Designing a nanobody against a DRBM domain-containing protein

How does a binder grip a surface where charged, polar and oily groups lie side by side? Covering nonpolar atoms is usually rewarding, but covering a polar group costs it its water, and the binder must offer something in return. That is the problem posed by this site of strands, loops and helix on a DRBM domain-containing protein from Sistotremastrum. All structures and changes in binding described here are computed predictions, not observations.

The target sequence, which may be a single domain of the protein: MPGQTEWQRFQALIRAHQFQTDDYLNKLNELAQQNHINLTWNDTSDGPSHDKLWQSYPTVGGEALGKFLQAAANRQAARGLSAREVYSQIRGL

The starting nanobody: EVQLVESGGGVVQPGGSLRLSCVASRIDYRIDGVAWYRQTPGNQRDWLATITYGGTTFYADSVKGRFTVSRDNAKNTVYLQMNSLRPEDTALYYCRDLVKNYWGQGTLVTVSS

The two are predicted to dock like this:
């Protein structure tokens, strides 16, 4: 049986840690850093210049997690919504 | 108010193909990132595929190689091409707008011999 992927290990860490704030982006980044999980965020901007949207999704241990893609008016907001999606889905909220 | 509307569902034989469409109910609403889901009775909705406004795609392992998500931004339409259909693909199929979190009402796909 192969060992756990980094994404599987990160899921277990998320299940074990209830965040006490709604700053999910910073909390996921902190959790990953503290546990040597390679978490990065992929951002793109799309749409017409007057209504441009940012889309963000995470990559964990080289695995692109498009399931958690979210969009918003700016990069940090899109990352924040994507982080919230990760936390909520993994914890069953 | 904006609604997403799925269409193209129906009954097909195993090994058959269907193309689903996802449109907005209002012409002034730009569809952005879209994800396709499906649901069988008694189960949660399963994620199948995502396409960004710019055309980047992601697929669940269960449908990779058989399903293709695409879009035509001039028509404000997202498609799900489903090939090599199997009985376990029988479900209600939904599109979801990932910016505003709008859902469609679903279109039924039945794969039976």
């Amino acid at each position: 049986m192969p060992g756990q992927t980094e994404w599987q290990r990160f899921q277990a860490l998320i299940r074990a840690h209830q965040f006490q704030t709604d700053d999910y982006l910073n909390k996921l980044n902190e959790l990953a850093q503290q546990n040597h999980i390679n978490l990065t965020w992929n951002d793109t901007s799309d749409g017409p210049s007057h209504d441009k949207l940012w889309q963000s999704y995470p990559t964990v241990g080289g695995e692109a997690l498009g399931k958690f893609l979210q969009a918003a008016a700016n990069r940090q907001a899109a990352r924040g919504l994507s982080a919230r999606e990760v936390y909520s889905q993994i914890r069953g909220l | 108010e904006v609604q997403l509307v799925e269409s193209g569902g129906g009954v097909v034989q195993p090994g058959g193909s269907l193309r689903l469409s996802c449109v907005a109910s209002r012409i002034d609403y730009r569809i952005d990132g879209v994800a396709w889901y499906r649901q069988t009775p008694g189960n949660q909705r399963d994620w199948l595929a995502t396409i960004t406004y710019g055309g980047t795609t992601f697929y669940a392992d269960s449908v990779k190689g058989r399903f293709t998500v695409s879009r035509d931004n001039a028509k404000n339409t997202v498609y799900l091409q489903m090939n090599s259909l199997r009985p376990e693909d029988t479900a209600l199929y939904y599109c979801r707008d990932l910016v505003k979190n709008y859902w469609g009402q679903g279109t039924l796909v039945t794969v039976s011999s």

Residues are numbered sequentially along each chain, not by an antibody scheme. Each step makes a substitution in the current lead, the best design so far, and is compared with it.

1. The binder's Y53, in the CDR2 loop, rests against target G47. What happens when Y53I trades its ring for a branched aliphatic side chain? The variant ranks worse, and the starting design stays the lead. No reliable bound arrangement emerges, so the cause is uncertain, though a flat ring may lie better against a glycine's exposed backbone.

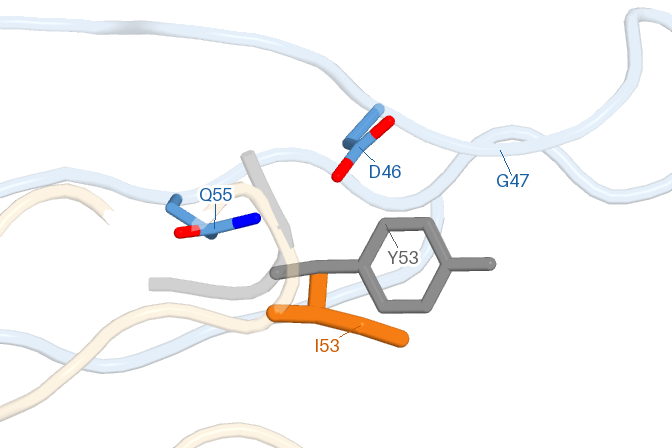
Y53I beside target D46, G47 and Q55, with the old side chain in gray, the new one in orange and target residues in blue. Only one of the repeated predictions is pictured each time, with dashes for its possible hydrogen bonds; some don't hold up in repeat predictions, and the text doesn't count them.

2. Next door, the binder's G54 makes a backbone hydrogen bond to target D46. How does G54M, which adds a long side chain, fare? It is computed to be unfavorable and is dropped. The complex cannot be placed with confidence. Glycine may allow a close approach or a backbone shape that methionine does not.

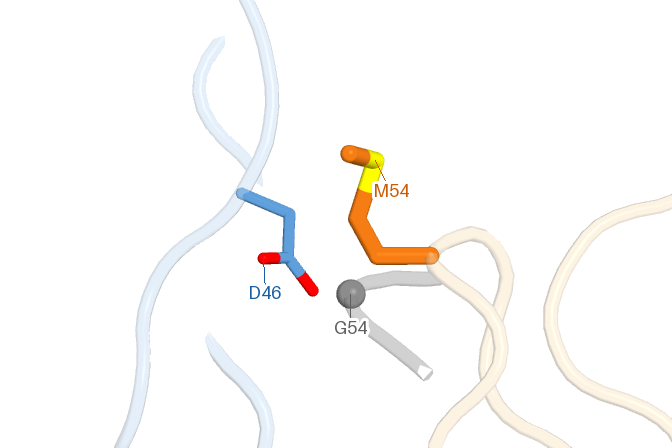
G54M with target D46.

3. In CDR3, the binder's V99 only grazes target L53 and A71. What does the larger, aromatic V99F do? It gives a far better predicted binder and becomes the current lead. F99 sits against target L53, A71 and A72, and the binder's L98 gains a backbone-to-backbone hydrogen bond with A71. The ring probably fills nonpolar space that valine hardly reaches. The gain comes even though the binder's D32 now lies near the like charge of target D46.

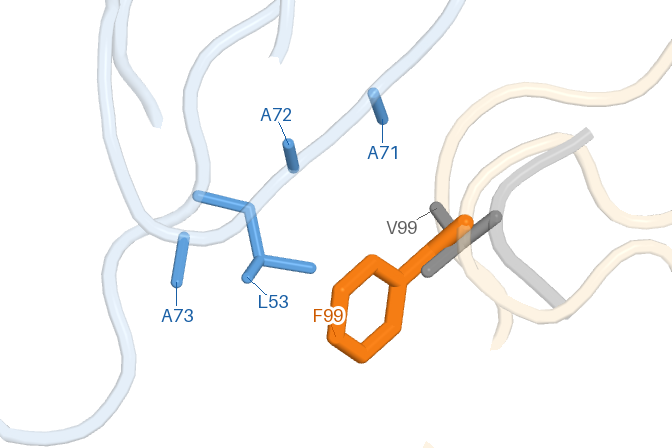
V99F with target L53, A71, A72 and A73.

4. The binder's L98, also in CDR3, now pairs its backbone with target A71. Does it matter if L98I moves the side chain's branch point? The design ranks worse, so leucine stays. I98 touches target L69 and Q70, but the backbone bond disappears, as do the binder's R96 salt bridge to target E85 and its R30 hydrogen bond to target D51. Branching next to the main chain may disturb how the loop sits.

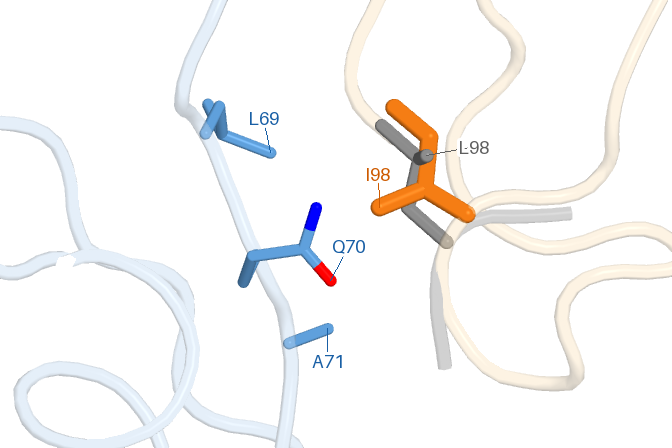
L98I with target L69, Q70 and A71.

5. With F99 in place, the binder's Y53 contacts both D46 and G47 of the target. How does Y53I behave in this setting? It is a poorer predicted binder and is set aside. I53 touches target D46 and Q55 and makes a backbone hydrogen bond to Q55, while the binder's R30 loses its hold on target P48 and D51. The tyrosine may help to position neighboring CDR1.

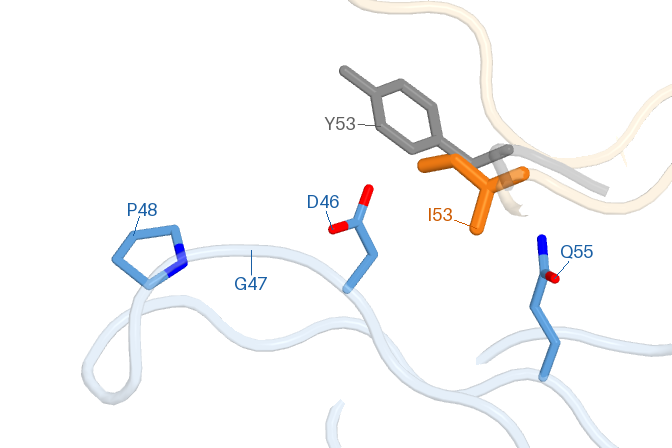
Y53I with target D46, G47, P48 and Q55.

6. The binder's F58, in CDR2, lies against target Y57 and G66. What follows when F58K puts a flexible, positive side chain there? The change is computed to be strongly unfavorable, and F58 stays. No dependable complex is predicted. Lysine presumably lacks the broad face that covers a tyrosine and a glycine, and its charge would be costly to bury.

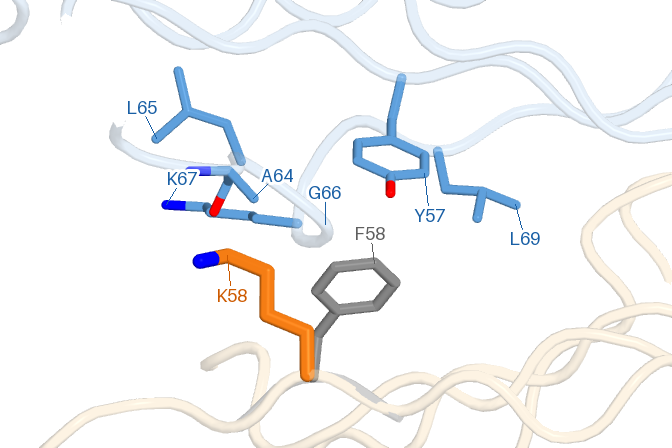
F58K, with the variant laid onto the earlier design's pose, near target Y57, G66, K67 and L69.

7. In CDR1, the binder's R30 touches target P48 and holds target D51 through a salt bridge and a hydrogen bond to its backbone. What is the effect of the nonpolar R30L? It ranks far worse and is discarded. L30 keeps only the P48 contact. The binder's W47 and Y53 pick up contacts with target G66 and P48, respectively, but its R96 salt bridge and L98 backbone bond are lost. An oily residue near this acidic loop may unsettle the wider interface.

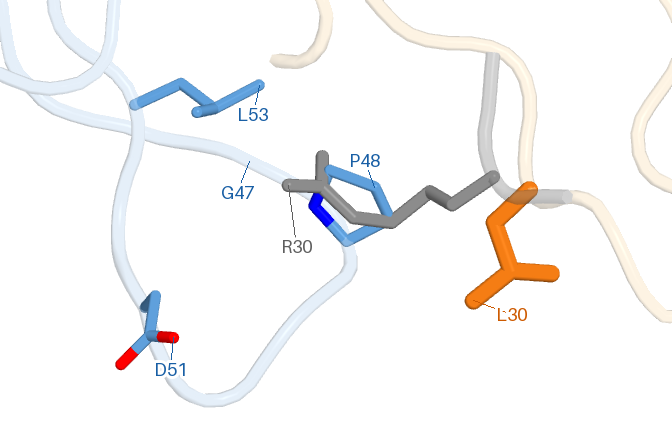
R30L with target G47, P48, D51 and L53.

8. The binder's F99 covers target L53, A71 and A72. How does F99I, still hydrophobic but without a ring, compare? It is a much poorer predicted binder, so F99 remains. The nanobody shifts: I99 lands on target Y57, G66 and L69, with a backbone hydrogen bond to Y57, and the binder's R30 loses its P48 contact and D51 hydrogen bond. Since valine also trails phenylalanine here, this patch seems to need the ring's size or shape.

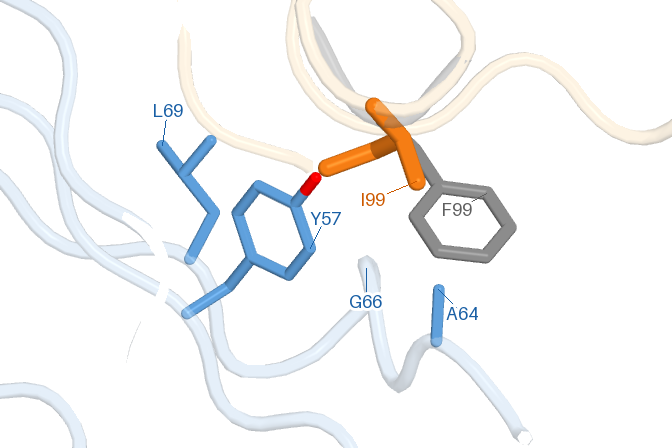
F99I, with the old binder laid onto the new pose, near target Y57, A64, G66 and L69.

9. Return to the binder's Y53, which lies on target D46 and G47. What does Y53D make of that spot? The substitution is computed to be highly unfavorable and is not kept. The prediction settles on no trustworthy arrangement. Aspartate gives up the ring, as isoleucine does, and probably adds repulsion from target D46.

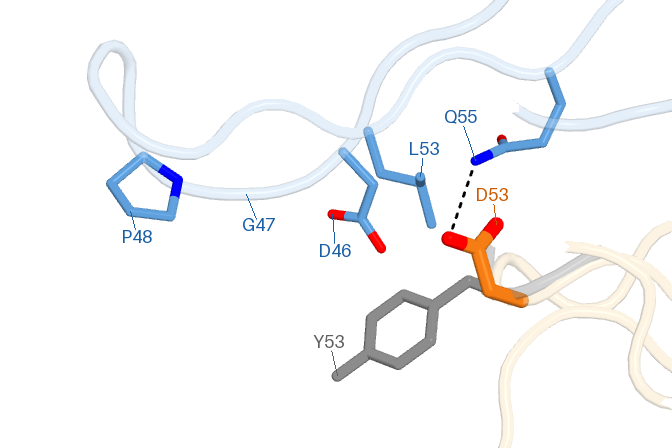
Y53D with target D46, G47, P48, L53 and Q55.

10. At the base of CDR3, the binder's R96 forms a salt bridge with E85 on a target helix. What happens with the uncharged R96I? The variant ranks worse, leaving the lead unchanged. I96 makes no lasting contact with the target, and the bond between binder L98 and target A71 goes too. Arginine's reach and charge probably help to anchor the loop.

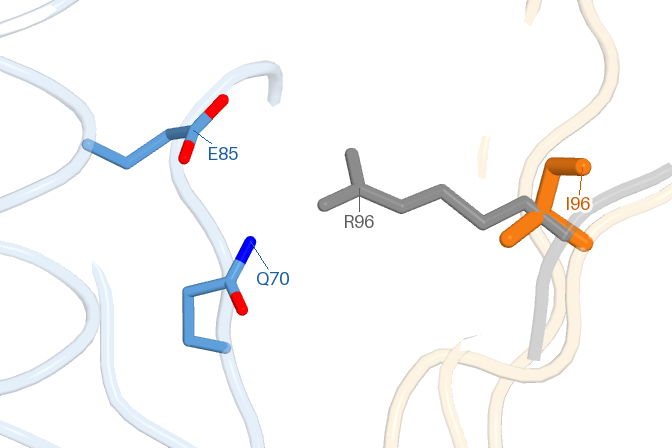
R96I with target Q70 and E85.

11. F58V puts a small hydrophobic residue where the binder's ring meets target Y57 and G66. How does that exchange turn out? The result is a far poorer predicted binder, and it is dropped. Its binding position is too uncertain to read contacts from. Valine carries no charge, so lysine's charge is unlikely to be the whole story in step 6; the missing ring is common to both.

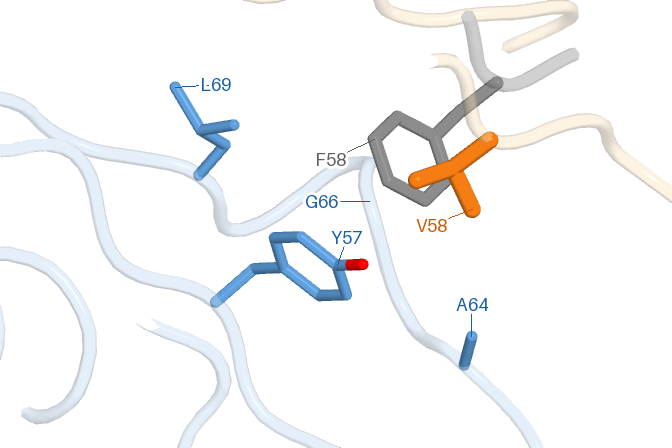
F58V with target Y57, A64, G66 and L69.

12. R30K keeps the positive charge but changes the group that the binder presents to target P48 and D51. What does the prediction make of it? The design ranks about the same, and the lead keeps R30. K30 has no persistent target contact, while the binder's T50 gains a hydrogen bond to the backbone of target G66. The D51 salt bridge therefore looks dispensable. Set beside leucine, lysine suggests that a positive or water-friendly side chain matters more than that particular bond.

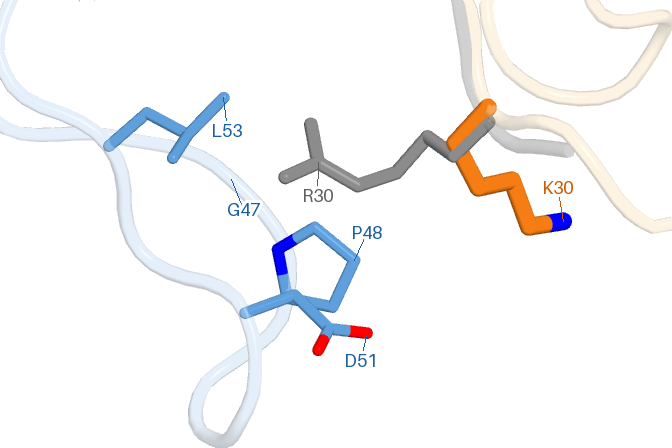
R30K with target G47, P48, D51 and L53.

13. The binder's L98 meets target A71 through its main chain. What comes of giving it an aromatic side chain with L98F? The change is computed to be strongly unfavorable, and L98 is retained. F98 touches target L69 but lacks the A71 hydrogen bond. Both replacements at this position lose that bond, which suggests that side-chain shape governs whether the two backbones can meet.

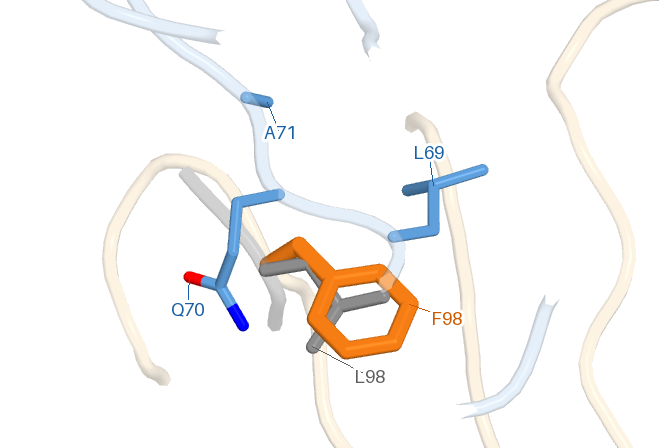
L98F with target L69, Q70 and A71.

14. How does F58D fare, with a short acid replacing the binder's ring on target Y57 and G66? It ranks far worse and is left behind. Again no credible complex emerges. Aspartate offers little nonpolar surface and holds water tightly, so it is probably ill suited to covering this patch.

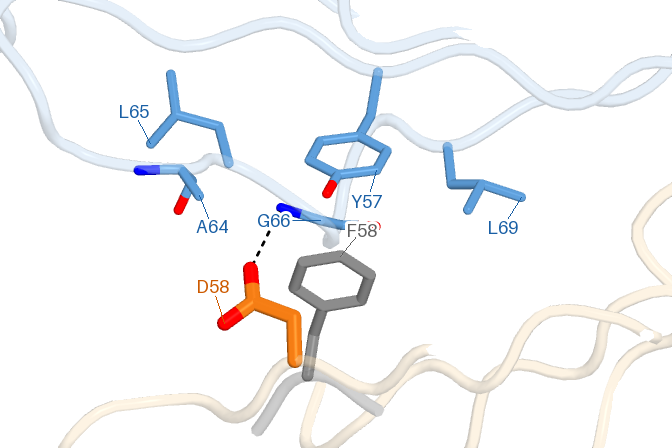
F58D with target Y57, A64, L65, G66 and L69.

15. F58I offers the same target residues, Y57 and G66, a hydrophobic side chain larger than valine. Where does it stand against phenylalanine? It is a much poorer predicted binder, so the lead is unchanged. The bound arrangement remains unresolved. With two charged and two aliphatic replacements all falling far behind, a flat aromatic face looks like the requirement.

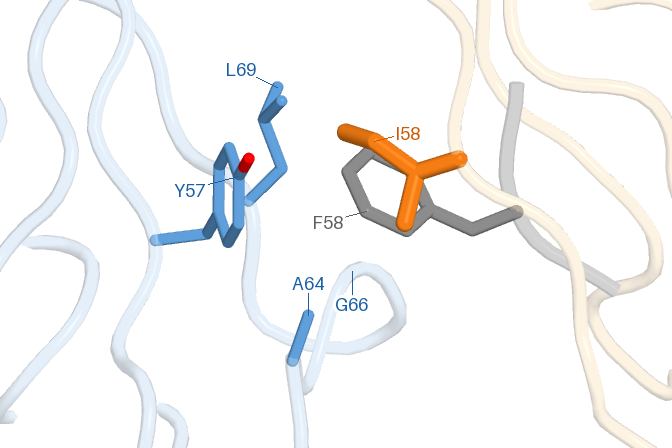
F58I with target Y57, A64, G66 and L69.

16. The binder's R96 pairs with target E85. What does R96Y, with a ring and a hydroxyl, bring to that position? It is computed to be very unfavorable and is not carried forward. Y96 finds no stable partner, and the binder's L98 again loses its bond to target A71. New contacts from binder T52 and Y53 to target Q55 do not compensate. As with isoleucine, losing the charge pair seems to loosen CDR3.

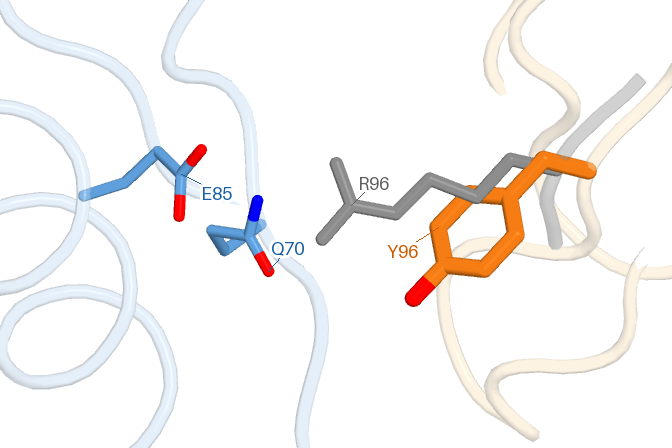
R96Y with target Q70 and E85.

17. F58W enlarges the binder's ring on target Y57 and G66 to a two-ring indole. How does the site respond? The variant is a better predicted binder and becomes the current lead, carrying V99F with it. W58 keeps both contacts and also reaches target L69. Tryptophan probably preserves the flat face that the other replacements lack while covering more nonpolar surface.

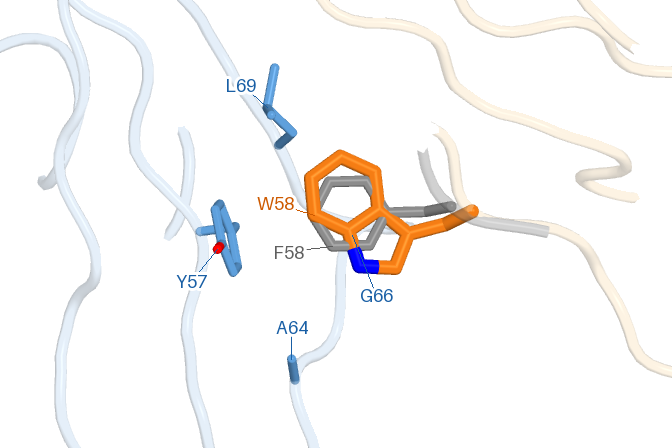
F58W with target Y57, A64, G66 and L69.

18. In this lead, the binder's Y53 touches only target D46. What does Y53I do alongside W58? It ranks far worse, and tyrosine stays. I53 still touches D46, but the binder's D32 loses contact with target L53, and its N101 loses a hydrogen bond to target Q70. The local contact does not explain the drop; tyrosine may support the seating of the other loops.

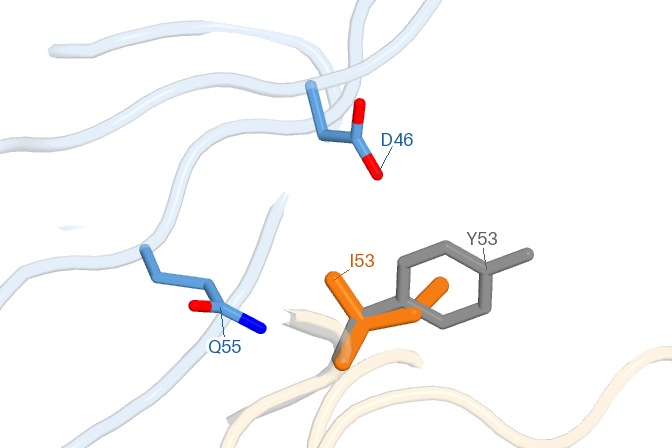
Y53I with target D46 and Q55.

19. The binder's D32, in CDR1, touches target L53, hydrogen-bonds to target Q55 and sits near the like charge of target D46. What happens when D32K reverses its charge? The substitution is computed to be strongly unfavorable, so D32 is kept. K32 still touches L53 but loses the Q55 bond and forms no salt bridge with D46, although the binder's Y53 gains a backbone hydrogen bond to Q55. Aspartate's short reach and hydrogen bond may be worth more than relief from the repulsion.

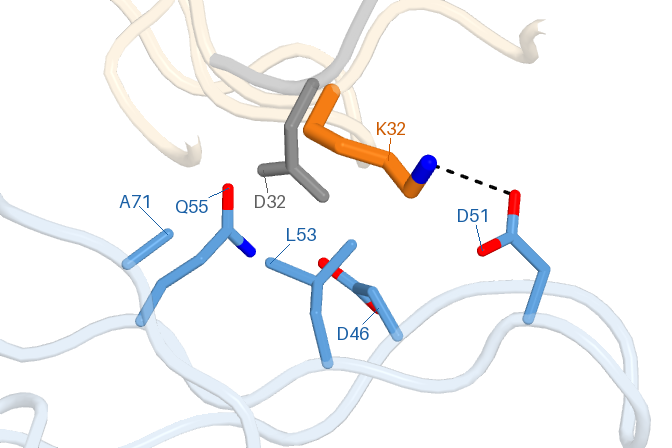
D32K with target D46, D51, L53, Q55 and A71.

The best design overall is V99F+F58W. It is a far better predicted binder than the starting nanobody, and its interface is modelled with moderate confidence.

Its sequence: EVQLVESGGGVVQPGGSLRLSCVASRIDYRIDGVAWYRQTPGNQRDWLATITYGGTTWYADSVKGRFTVSRDNAKNTVYLQMNSLRPEDTALYYCRDLFKNYWGQGTLVTVSS

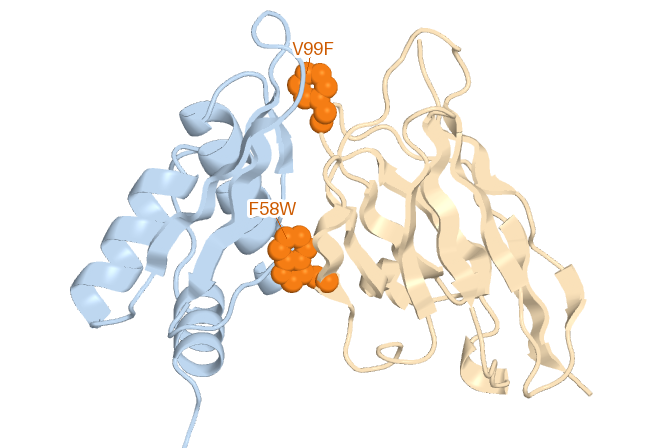
The whole final complex, with the target in pale blue, the binder in pale orange and the side chains that differ from the start as orange spheres.

What does this target want from a binder? The predictions favor two aromatic anchors: phenylalanine at binder position 99, over target L53, A71 and A72, and tryptophan at position 58, over target Y57, G66 and L69. Around them, they favor the binder's R96 for its salt bridge to target E85, L98 for backbone pairing with target A71, Y53 and G54 near target D46, and D32 for its hydrogen bond to target Q55. Position 30 accepts arginine or lysine and makes no steady contact in the final model. The binder's Q44, W47 and N101 also meet the target, at G92, K67 and Q70 respectively, but are untested.

The predictions argue against replacing the rings at binder positions 53, 58 and 99 with aliphatic side chains, putting a charge at 58 or an acid at 53, and removing the positive charge at 30 or 96. They also disfavor isoleucine or phenylalanine at 98, methionine at 54, and lysine at 32, however tempting the nearby acid on the target makes that reversal look.